# Mutating a minibinder against a bacterial ASCH domain protein

The target was a bacterial ASCH domain-containing protein, possibly a single domain of a longer chain.

Target sequence: MLALSIVAPHGTNIACGRKTLEIRSWKPPYLPLRNLLIVENRILLVEEGQSDPNATAVALVDVEEVHAWQPSERAAACSTKWTPGYWAWSLSNVRPLSGRVRVAARRKLYDVQIPLESLPQLG

Starting design, a 68-residue helical minibinder: QSDKEELKETFERYAGQRRFVAEMEEYARRQGFRSAAALAAAVDRLEDIDVFYVLDYALGKLEQIKAQ

The predicted pose of the binder on its target:
């Protein structure tokens, strides 16, 4: 499945429904993204190819729509600032995960070898 | 100005603000850095989204400090 890493606490904000838009300066390579695993980094990644093996998977989401991020959408992104040049990824079908599911965090979209049925969803 | 430049300037401008430094020291440790200075030195190596979120956190803390 595909994963996307997000600096804390924005993965938690997604899982609880506060963050309905994720922002990136790039678009996903295709739509829809189904069962996108949201991984919350414990540490910031500072080098190419670096991974954080101790990050936590916090939610599964779908991304069915992407649009140019607008200043009126700061709250939806859990941000107080706005910057031009970002795409808003609409997050839907949010399924929070229970427990501390450790998944390595890496930059951008990346593959993880985890069966969907093995993830402990909160219902 | 870019978010990287703004973040570097924010660290430089508020280096004398004890509450801001304390907040960013705690944040930097949570993010795997030895210090806020180490985070500041790493800004050019961060991806743009990480720079954005670090800057947003820093500016939010400055707003909280100014409101006191």
């Amino acid at each position: 499945m595909l994963a996307l890493s997000i600096v804390a606490p924005h993965g938690t904000n997604i899982a609880c429904g506060r963050k309905t838009l994720e922002i990136r300066s790039w678009k996903p390579p295709y739509l829809p993204l189904r069962n996108l695993l949201i991984v919350e980094n414990r540490i910031l990644l500072v080098e190419e190819g670096q991974s954080d093996p101790n990050a936590t998977a916090v939610a599964l989401v779908d991304v069915e729509e992407v649009h140019a991020w607008q200043p009126s959408e700061r709250a939806a992104a859990c941000s107080t600032k706005w910057t031009p040049g970002y795409w808003a990824w609409s997050l839907s079908n949010v399924r929070p995960l229970s427990g501390r599911v450790r998944v390595a965090a890496r930059r951008k979209l990346y593959d993880v070898q985890i069966p969907l049925e093995s993830l402990p969803q909160l219902g | 100005q870019s978010d990287k430049e703004e973040l570097k300037e924010t660290f430089e401008r508020y280096a004398g603000q004890r509450r801001f430094v304390a907040e960013m020291e705690e944040y930097a440790r949570r993010q795997g850095f030895r210090s806020a200075a180490a985070l500041a030195a790493a800004v050019d190596r961060l991806e743009d989204i990480d720079v954005f979120y670090v800057l947003d956190y820093a500016l939010g803390k400055l707003e909280q400090i100014k409101a006191q």

The site spanned the target's strand residues Val7, Ile23 and Arg24, helical His10, and several loops, including those bearing Leu44 and Val46, Ser79 through Tyr86, and Arg107 and Lys108. All structures and binding effects described here came from computation, and none was measured.

## Round 1: A67K

A67K against the starting design was a tie in predicted binding. Binder position 67, at the end of helix 4, made no lasting target contact as alanine or lysine, so the added charge apparently had nothing to act on. The starting design remained the best so far.

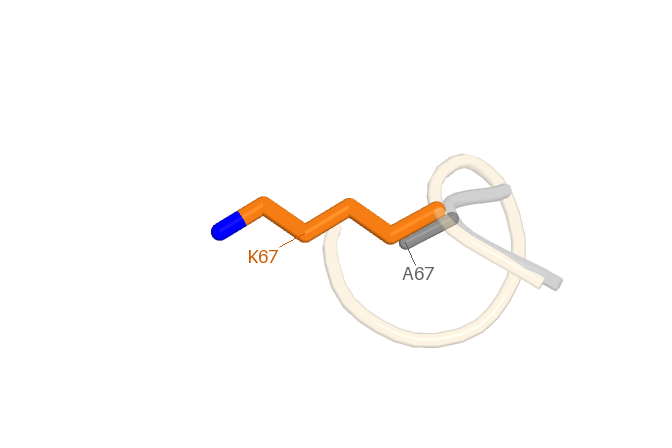
A67K, with no target residue near enough to draw; close-ups show the old side chain in gray, the new in orange and target residues in blue. Throughout, dashed lines are the polar contacts of just the one model drawn; some don't hold up in repeat predictions, and the text doesn't count them.

## Round 2: F52M

Judged against the best design so far, F52M greatly diminished predicted binding and was dropped. In helix 4, the binder's Phe52 had nestled among target Ile23, Trp69, Ser79, Lys81, Thr83 and Tyr86. Methionine kept only Trp69, suggesting that a slim, flexible chain could not fill the space as a flat ring did.

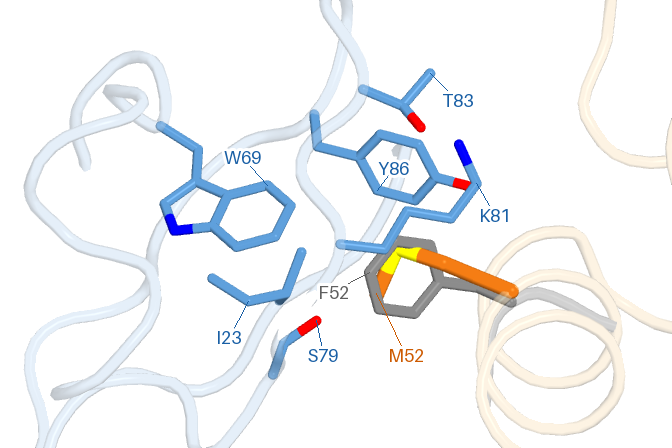
F52M with target Ile23, Trp69, Ser79, Lys81, Thr83 and Tyr86.

## Round 3: Y53I

Y53I was predicted to preserve affinity and was not adopted. The binder's Tyr53, in helix 4, had rested against target Val7 and His10 and hydrogen-bonded to Lys19 and Glu22. Isoleucine gave up those bonds, kept the packing and added target Ile6. Nonpolar contact seemed sufficient here.

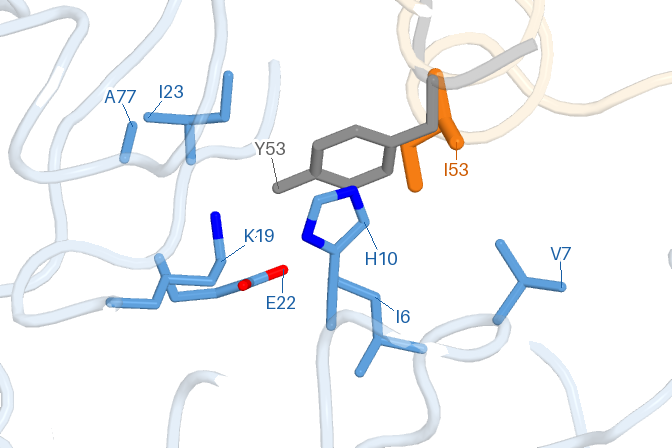
Y53I with target Ile6, Val7, His10, Lys19 and Glu22.

## Round 4: D56T

For D56T, computed affinity held steady, and aspartate stayed. The binder's Asp56, in helix 4, had lain against target Ser79 and Lys81, hydrogen-bonding to Thr80 and to the backbone of Thr80 and Lys81. Threonine only grazed this loop, so aspartate's bonds may have brought little net benefit.

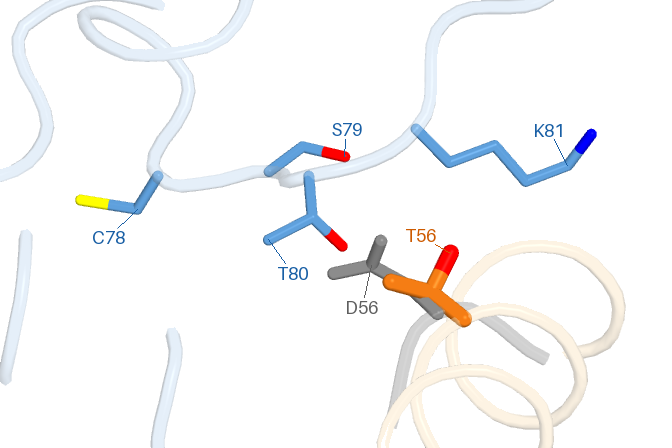
D56T with target Cys78, Ser79, Thr80 and Lys81.

## Round 5: D50S

The model suggested that D50S left affinity far lower than before, and it was discarded. The binder's Asp50, in helix 4, had leaned on target Leu44, which serine scarcely reached. Binder Tyr53 also lost its bond to target Lys19, but that had been tolerated in earlier rounds. These small changes did not account for so large a drop.

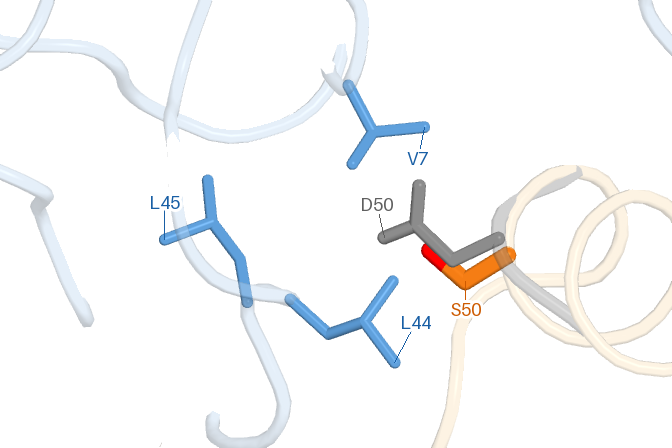
D50S with target Val7, Leu44 and Leu45.

## Round 6: E47Q

Following E47Q, predicted binding was reduced, so glutamate was retained. The binder's Glu47, in the loop before helix 4, had formed salt bridges with target Arg107 and Lys108. Glutamine, similar in shape but neutral, still touched Arg107 yet lost the bridges, pointing to charge as the useful feature.

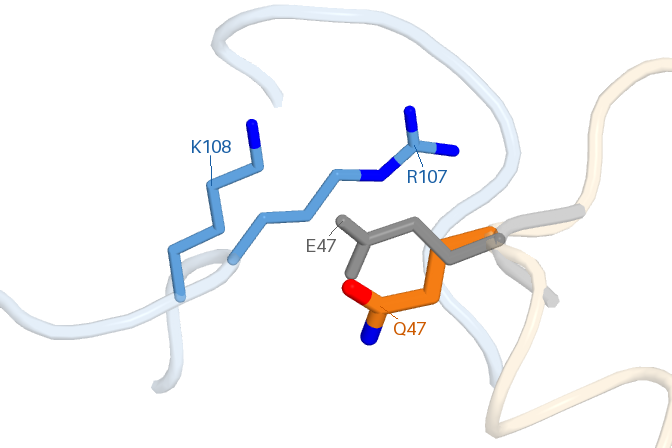
E47Q with target Arg107 and Lys108.

## Round 7: E47D

E47D and the best design so far came out level in modelled binding, and nothing was carried forward. The binder's shorter aspartate lost the salt bridge to target Arg107 but still touched that residue and paired with Lys108. Set beside E47Q, this suggested that negative charge mattered more than length.

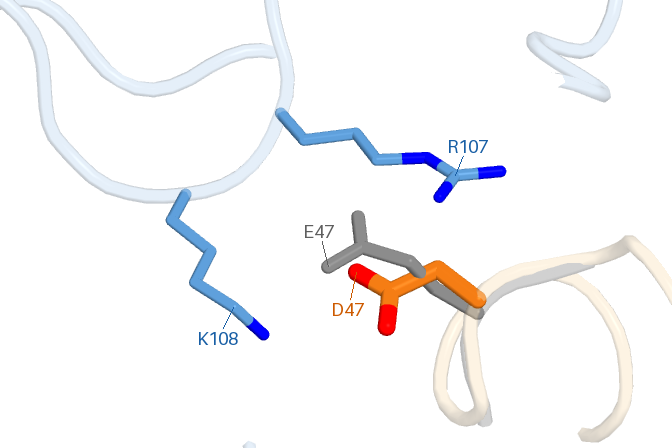
E47D with target Arg107 and Lys108.

## Round 8: L59Y

Relative to the best design so far, L59Y conferred no appreciable change in predicted binding and was set aside. Leucine and tyrosine at this binder position in helix 4 both lay against target Lys81. The larger ring and its hydroxyl found no new partner.

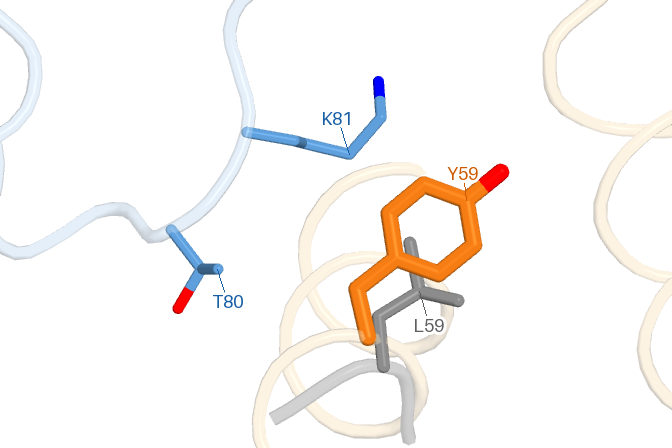
L59Y with target Thr80 and Lys81.

## Round 9: D3T

D3T was classed as affinity-preserving in the predictions and was not kept. The binder's Asp3, in helix 1, had formed a salt bridge with target Lys81, whereas threonine made no persistent contact. Binder Glu6 paired with Lys81 instead, which may have offset the loss.

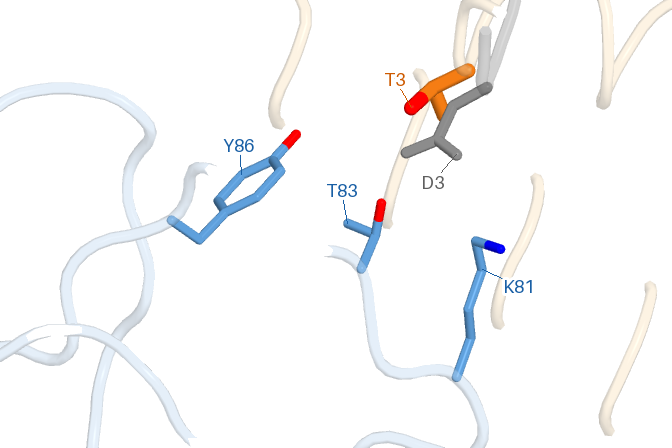
D3T with target Lys81, Thr83 and Tyr86.

## Round 10: D50L

For D50L, predicted affinity declined steeply, and the mutation was dropped. Leucine kept contact with target Leu44 and added Val7, while binder Arg45 lost its backbone hydrogen bond to target Arg107. Since both a small polar and a larger nonpolar replacement fared badly, the binder's Asp50 probably contributed through its carboxylate, although no charged target partner was evident.

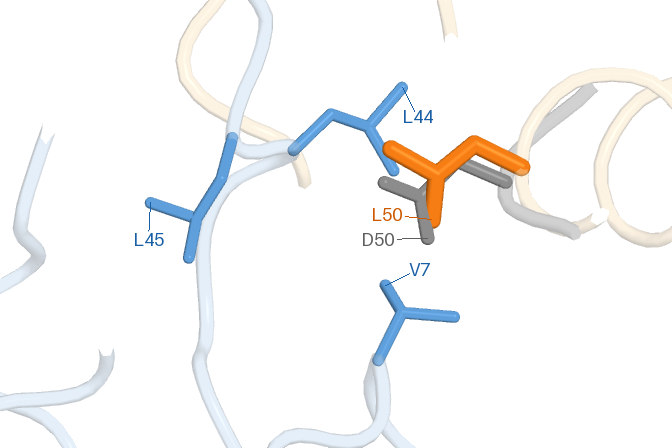
D50L with target Val7, Leu44 and Leu45.

## Round 11: F33Y

F33Y was modelled as leaving affinity lower than before, so phenylalanine stayed. The binder's Phe33, in the loop after helix 2, had covered target Leu44 and Val46. Tyrosine held only Leu44. Its hydroxyl may have suited this greasy patch poorly and shifted the ring.

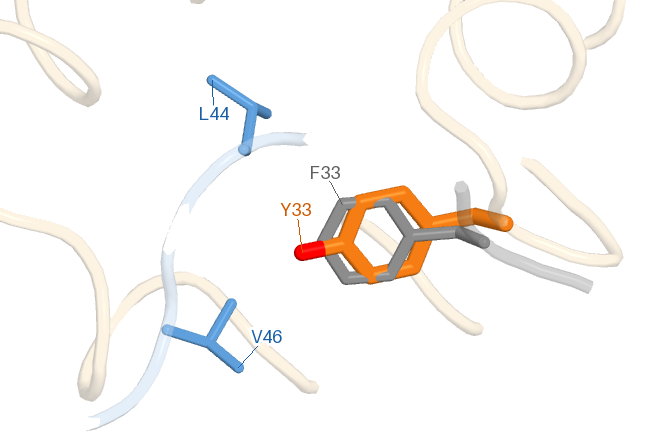
F33Y with target Leu44 and Val46.

## Round 12: D3W

Following D3W, computed binding was sharply reduced, and the variant was discarded. Tryptophan traded the salt bridge with target Lys81 for contact with Trp69, Thr83 and Tyr86, all neighbors of binder Phe52. Phe52 lost target Ile23, and binder Asp48 lost its backbone bond to Tyr86. As threonine had been tolerated, crowding was a likelier cause than the missing charge.

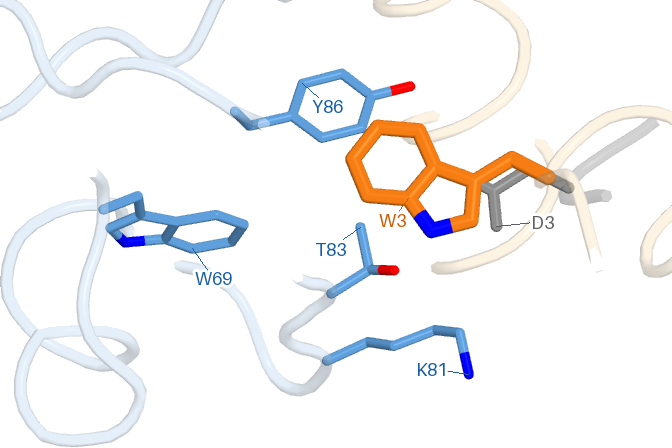
D3W with target Trp69, Lys81, Thr83 and Tyr86.

## Round 13: Y53K

Between Y53K and the best design so far, predicted binding strongly favored the latter, which stood. The binder's lysine still touched target Val7 and His10, but lost tyrosine's hydrogen bonds and brought a positive charge near target Lys19. Isoleucine had shed the same bonds without penalty, so repulsion was the more plausible explanation.

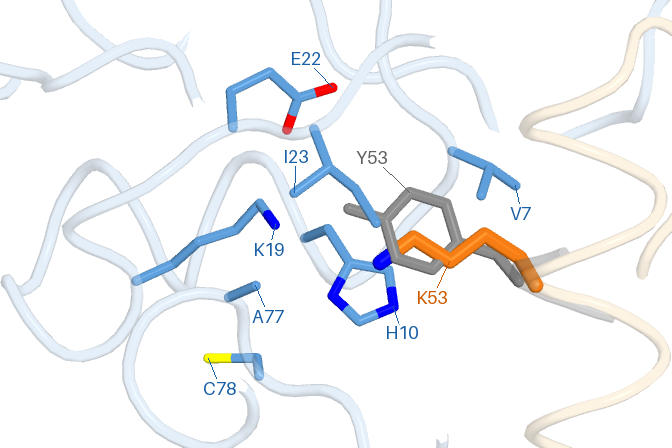
Y53K with target Val7, His10, Lys19 and Glu22.

## Round 14: F52W

Judged against the best design so far, F52W diminished predicted binding and was not adopted. Tryptophan kept most of phenylalanine's neighbors and hydrogen-bonded to target Thr83. However, binder Glu47, Asp48 and Asp56 lost polar links to target Arg107, Tyr86 and Thr80, respectively. The larger ring may have nudged the binder out of position, though it cost less than methionine had.

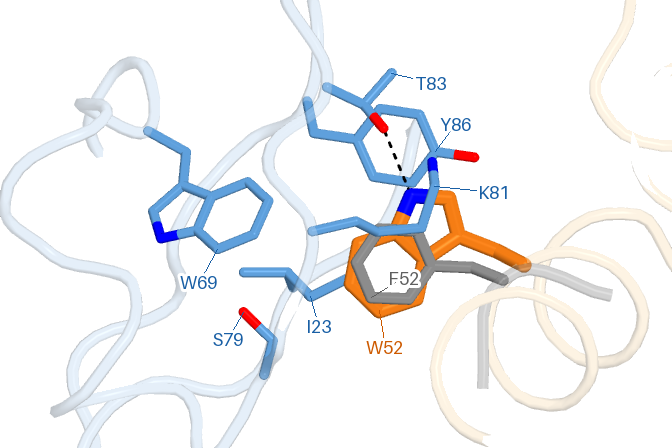
F52W with target Ile23, Trp69, Ser79, Lys81, Thr83 and Tyr86.

## Round 15: L46G

L46G was predicted to be affinity-lowering, and leucine was retained. The binder's Leu46, in the loop after helix 3, had pressed against target Leu44, while glycine merely brushed Val46 and Arg107. Binder Gln31 lost its backbone bond to Leu44, and binder Phe33 and Arg45 came away from Val46. Removing the side chain seemed to loosen the whole patch.

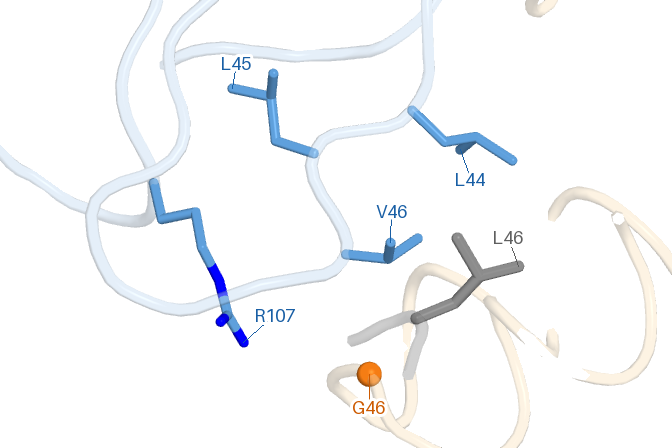
L46G with target Leu44, Leu45, Val46 and Arg107.

## Round 16: D56E

For D56E, predicted affinity improved, making this the best design so far. Glutamate kept the hydrogen bonds to target Thr80 and the contact with Lys81, but lost Ser79 and the bond to Lys81's backbone. Elsewhere, binder Asp3 gained a hydrogen bond to target Thr83, and binder Gln31 gained one to Leu44's backbone, while some other contacts lapsed. The longer side chain may have reached the loop with less strain, though the contacts alone did not settle this.

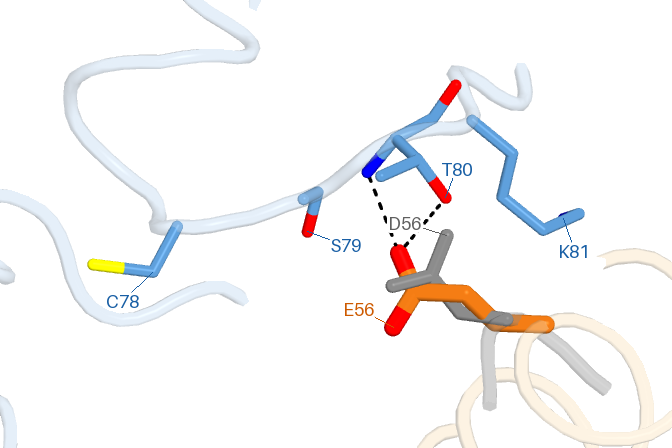
D56E with target Cys78, Ser79, Thr80 and Lys81.

## Round 17: Q31R

The model suggested that Q31R, added to D56E, left affinity higher than before, and both mutations were carried forward. The binder's Gln31, in helix 2, had engaged only target Leu44. Arginine kept the packing and backbone-to-backbone bond there, gave up the side-chain bond, and reached target Val7 and the backbone of Ala8 and Arg42. Its long stem and guanidinium tip plausibly suited a nonpolar surface edged by carbonyl oxygens.

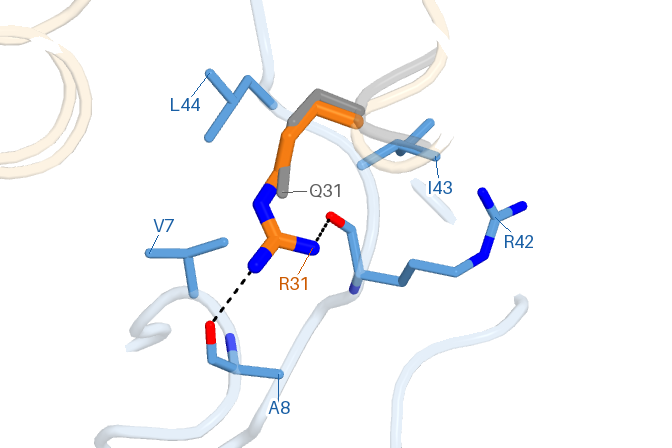
Q31R with target Val7, Ala8, Arg42, Ile43 and Leu44.

## Round 18: F52E

Following F52E, modelled binding fell far below that of D56E/Q31R, which remained the best design so far. Glutamate formed a salt bridge with target Lys81 and a hydrogen bond to Thr83, but lost all of the ring's packing. Binder Glu56 also let go of Lys81. Polar bonds apparently could not replace a well-fitted aromatic ring.

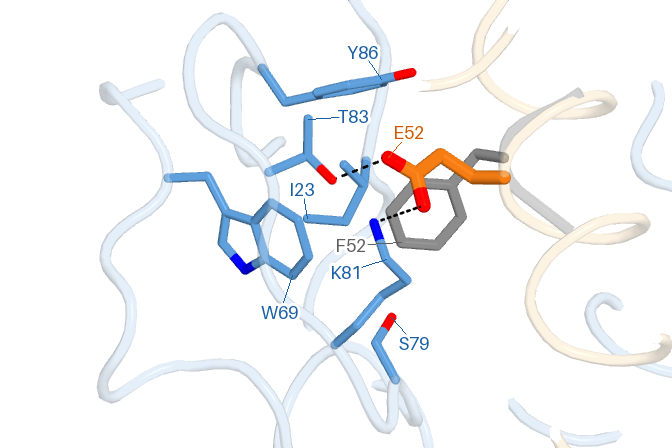
F52E with target Ile23, Trp69, Ser79, Lys81, Thr83 and Tyr86.

## Round 19: G32A

G32A against D56E/Q31R was a draw in predicted binding, and glycine stayed. The binder's Gly32, in the loop after helix 2, had only skimmed target Arg42 and Ile43. Alanine's methyl group settled against Ile43, but binder Arg31 lost its backbone-to-backbone bond with target Leu44. The two changes may have cancelled.

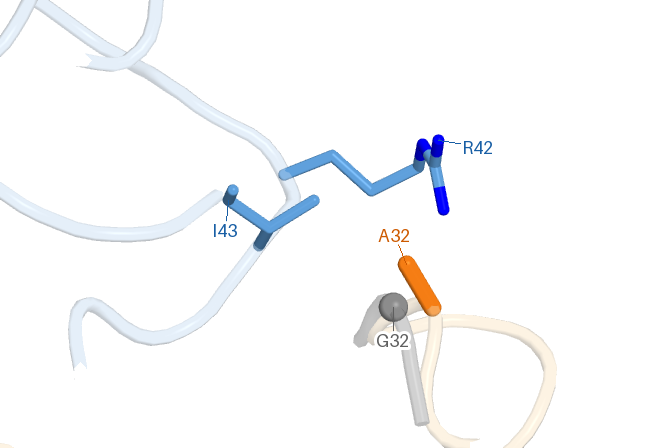
G32A with target Arg42 and Ile43.

## The best design overall

The best design was Q31R/D56E. It was predicted to bind far better than the starting design, and its interface was modelled with confidence.

Final sequence: QSDKEELKETFERYAGQRRFVAEMEEYARRRGFRSAAALAAAVDRLEDIDVFYVLEYALGKLEQIKAQ

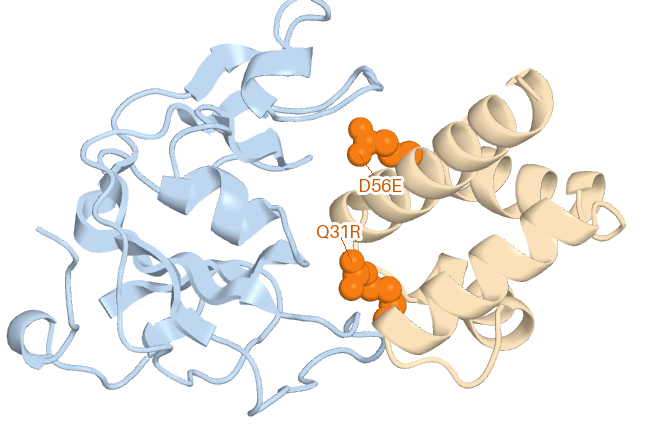
The final complex, with the target in pale blue, the binder in pale orange and the side chains that differ from the start as orange spheres.

## What this target wants from a binder

The predictions favored an interface built around helix 4. Binder position 52 was best as phenylalanine, set among target Ile23, Trp69 and Tyr86, with larger, slimmer and charged replacements all losing ground. Position 53 accepted tyrosine or isoleucine against target Val7 and His10. Position 56 did best as glutamate, bonded to the target's Thr80 loop, and position 50 favored aspartate for reasons the contacts left unclear.

Around target Leu44 and Val46, the predictions favored nonpolar cover from binder Phe33 and Leu46, with Arg31 reaching the nearby target backbone. An acid was preferred at binder position 47, facing target Arg107 and Lys108, although its salt bridges did not persist in the final model.

The predictions argued against positive charge near target Lys19, tryptophan at binder position 3, a hydroxyl on the ring at 33, glycine at 46, and removal of the acids at 47 or 50. The substitutions tried at binder positions 32, 59 and 67 made little computed difference.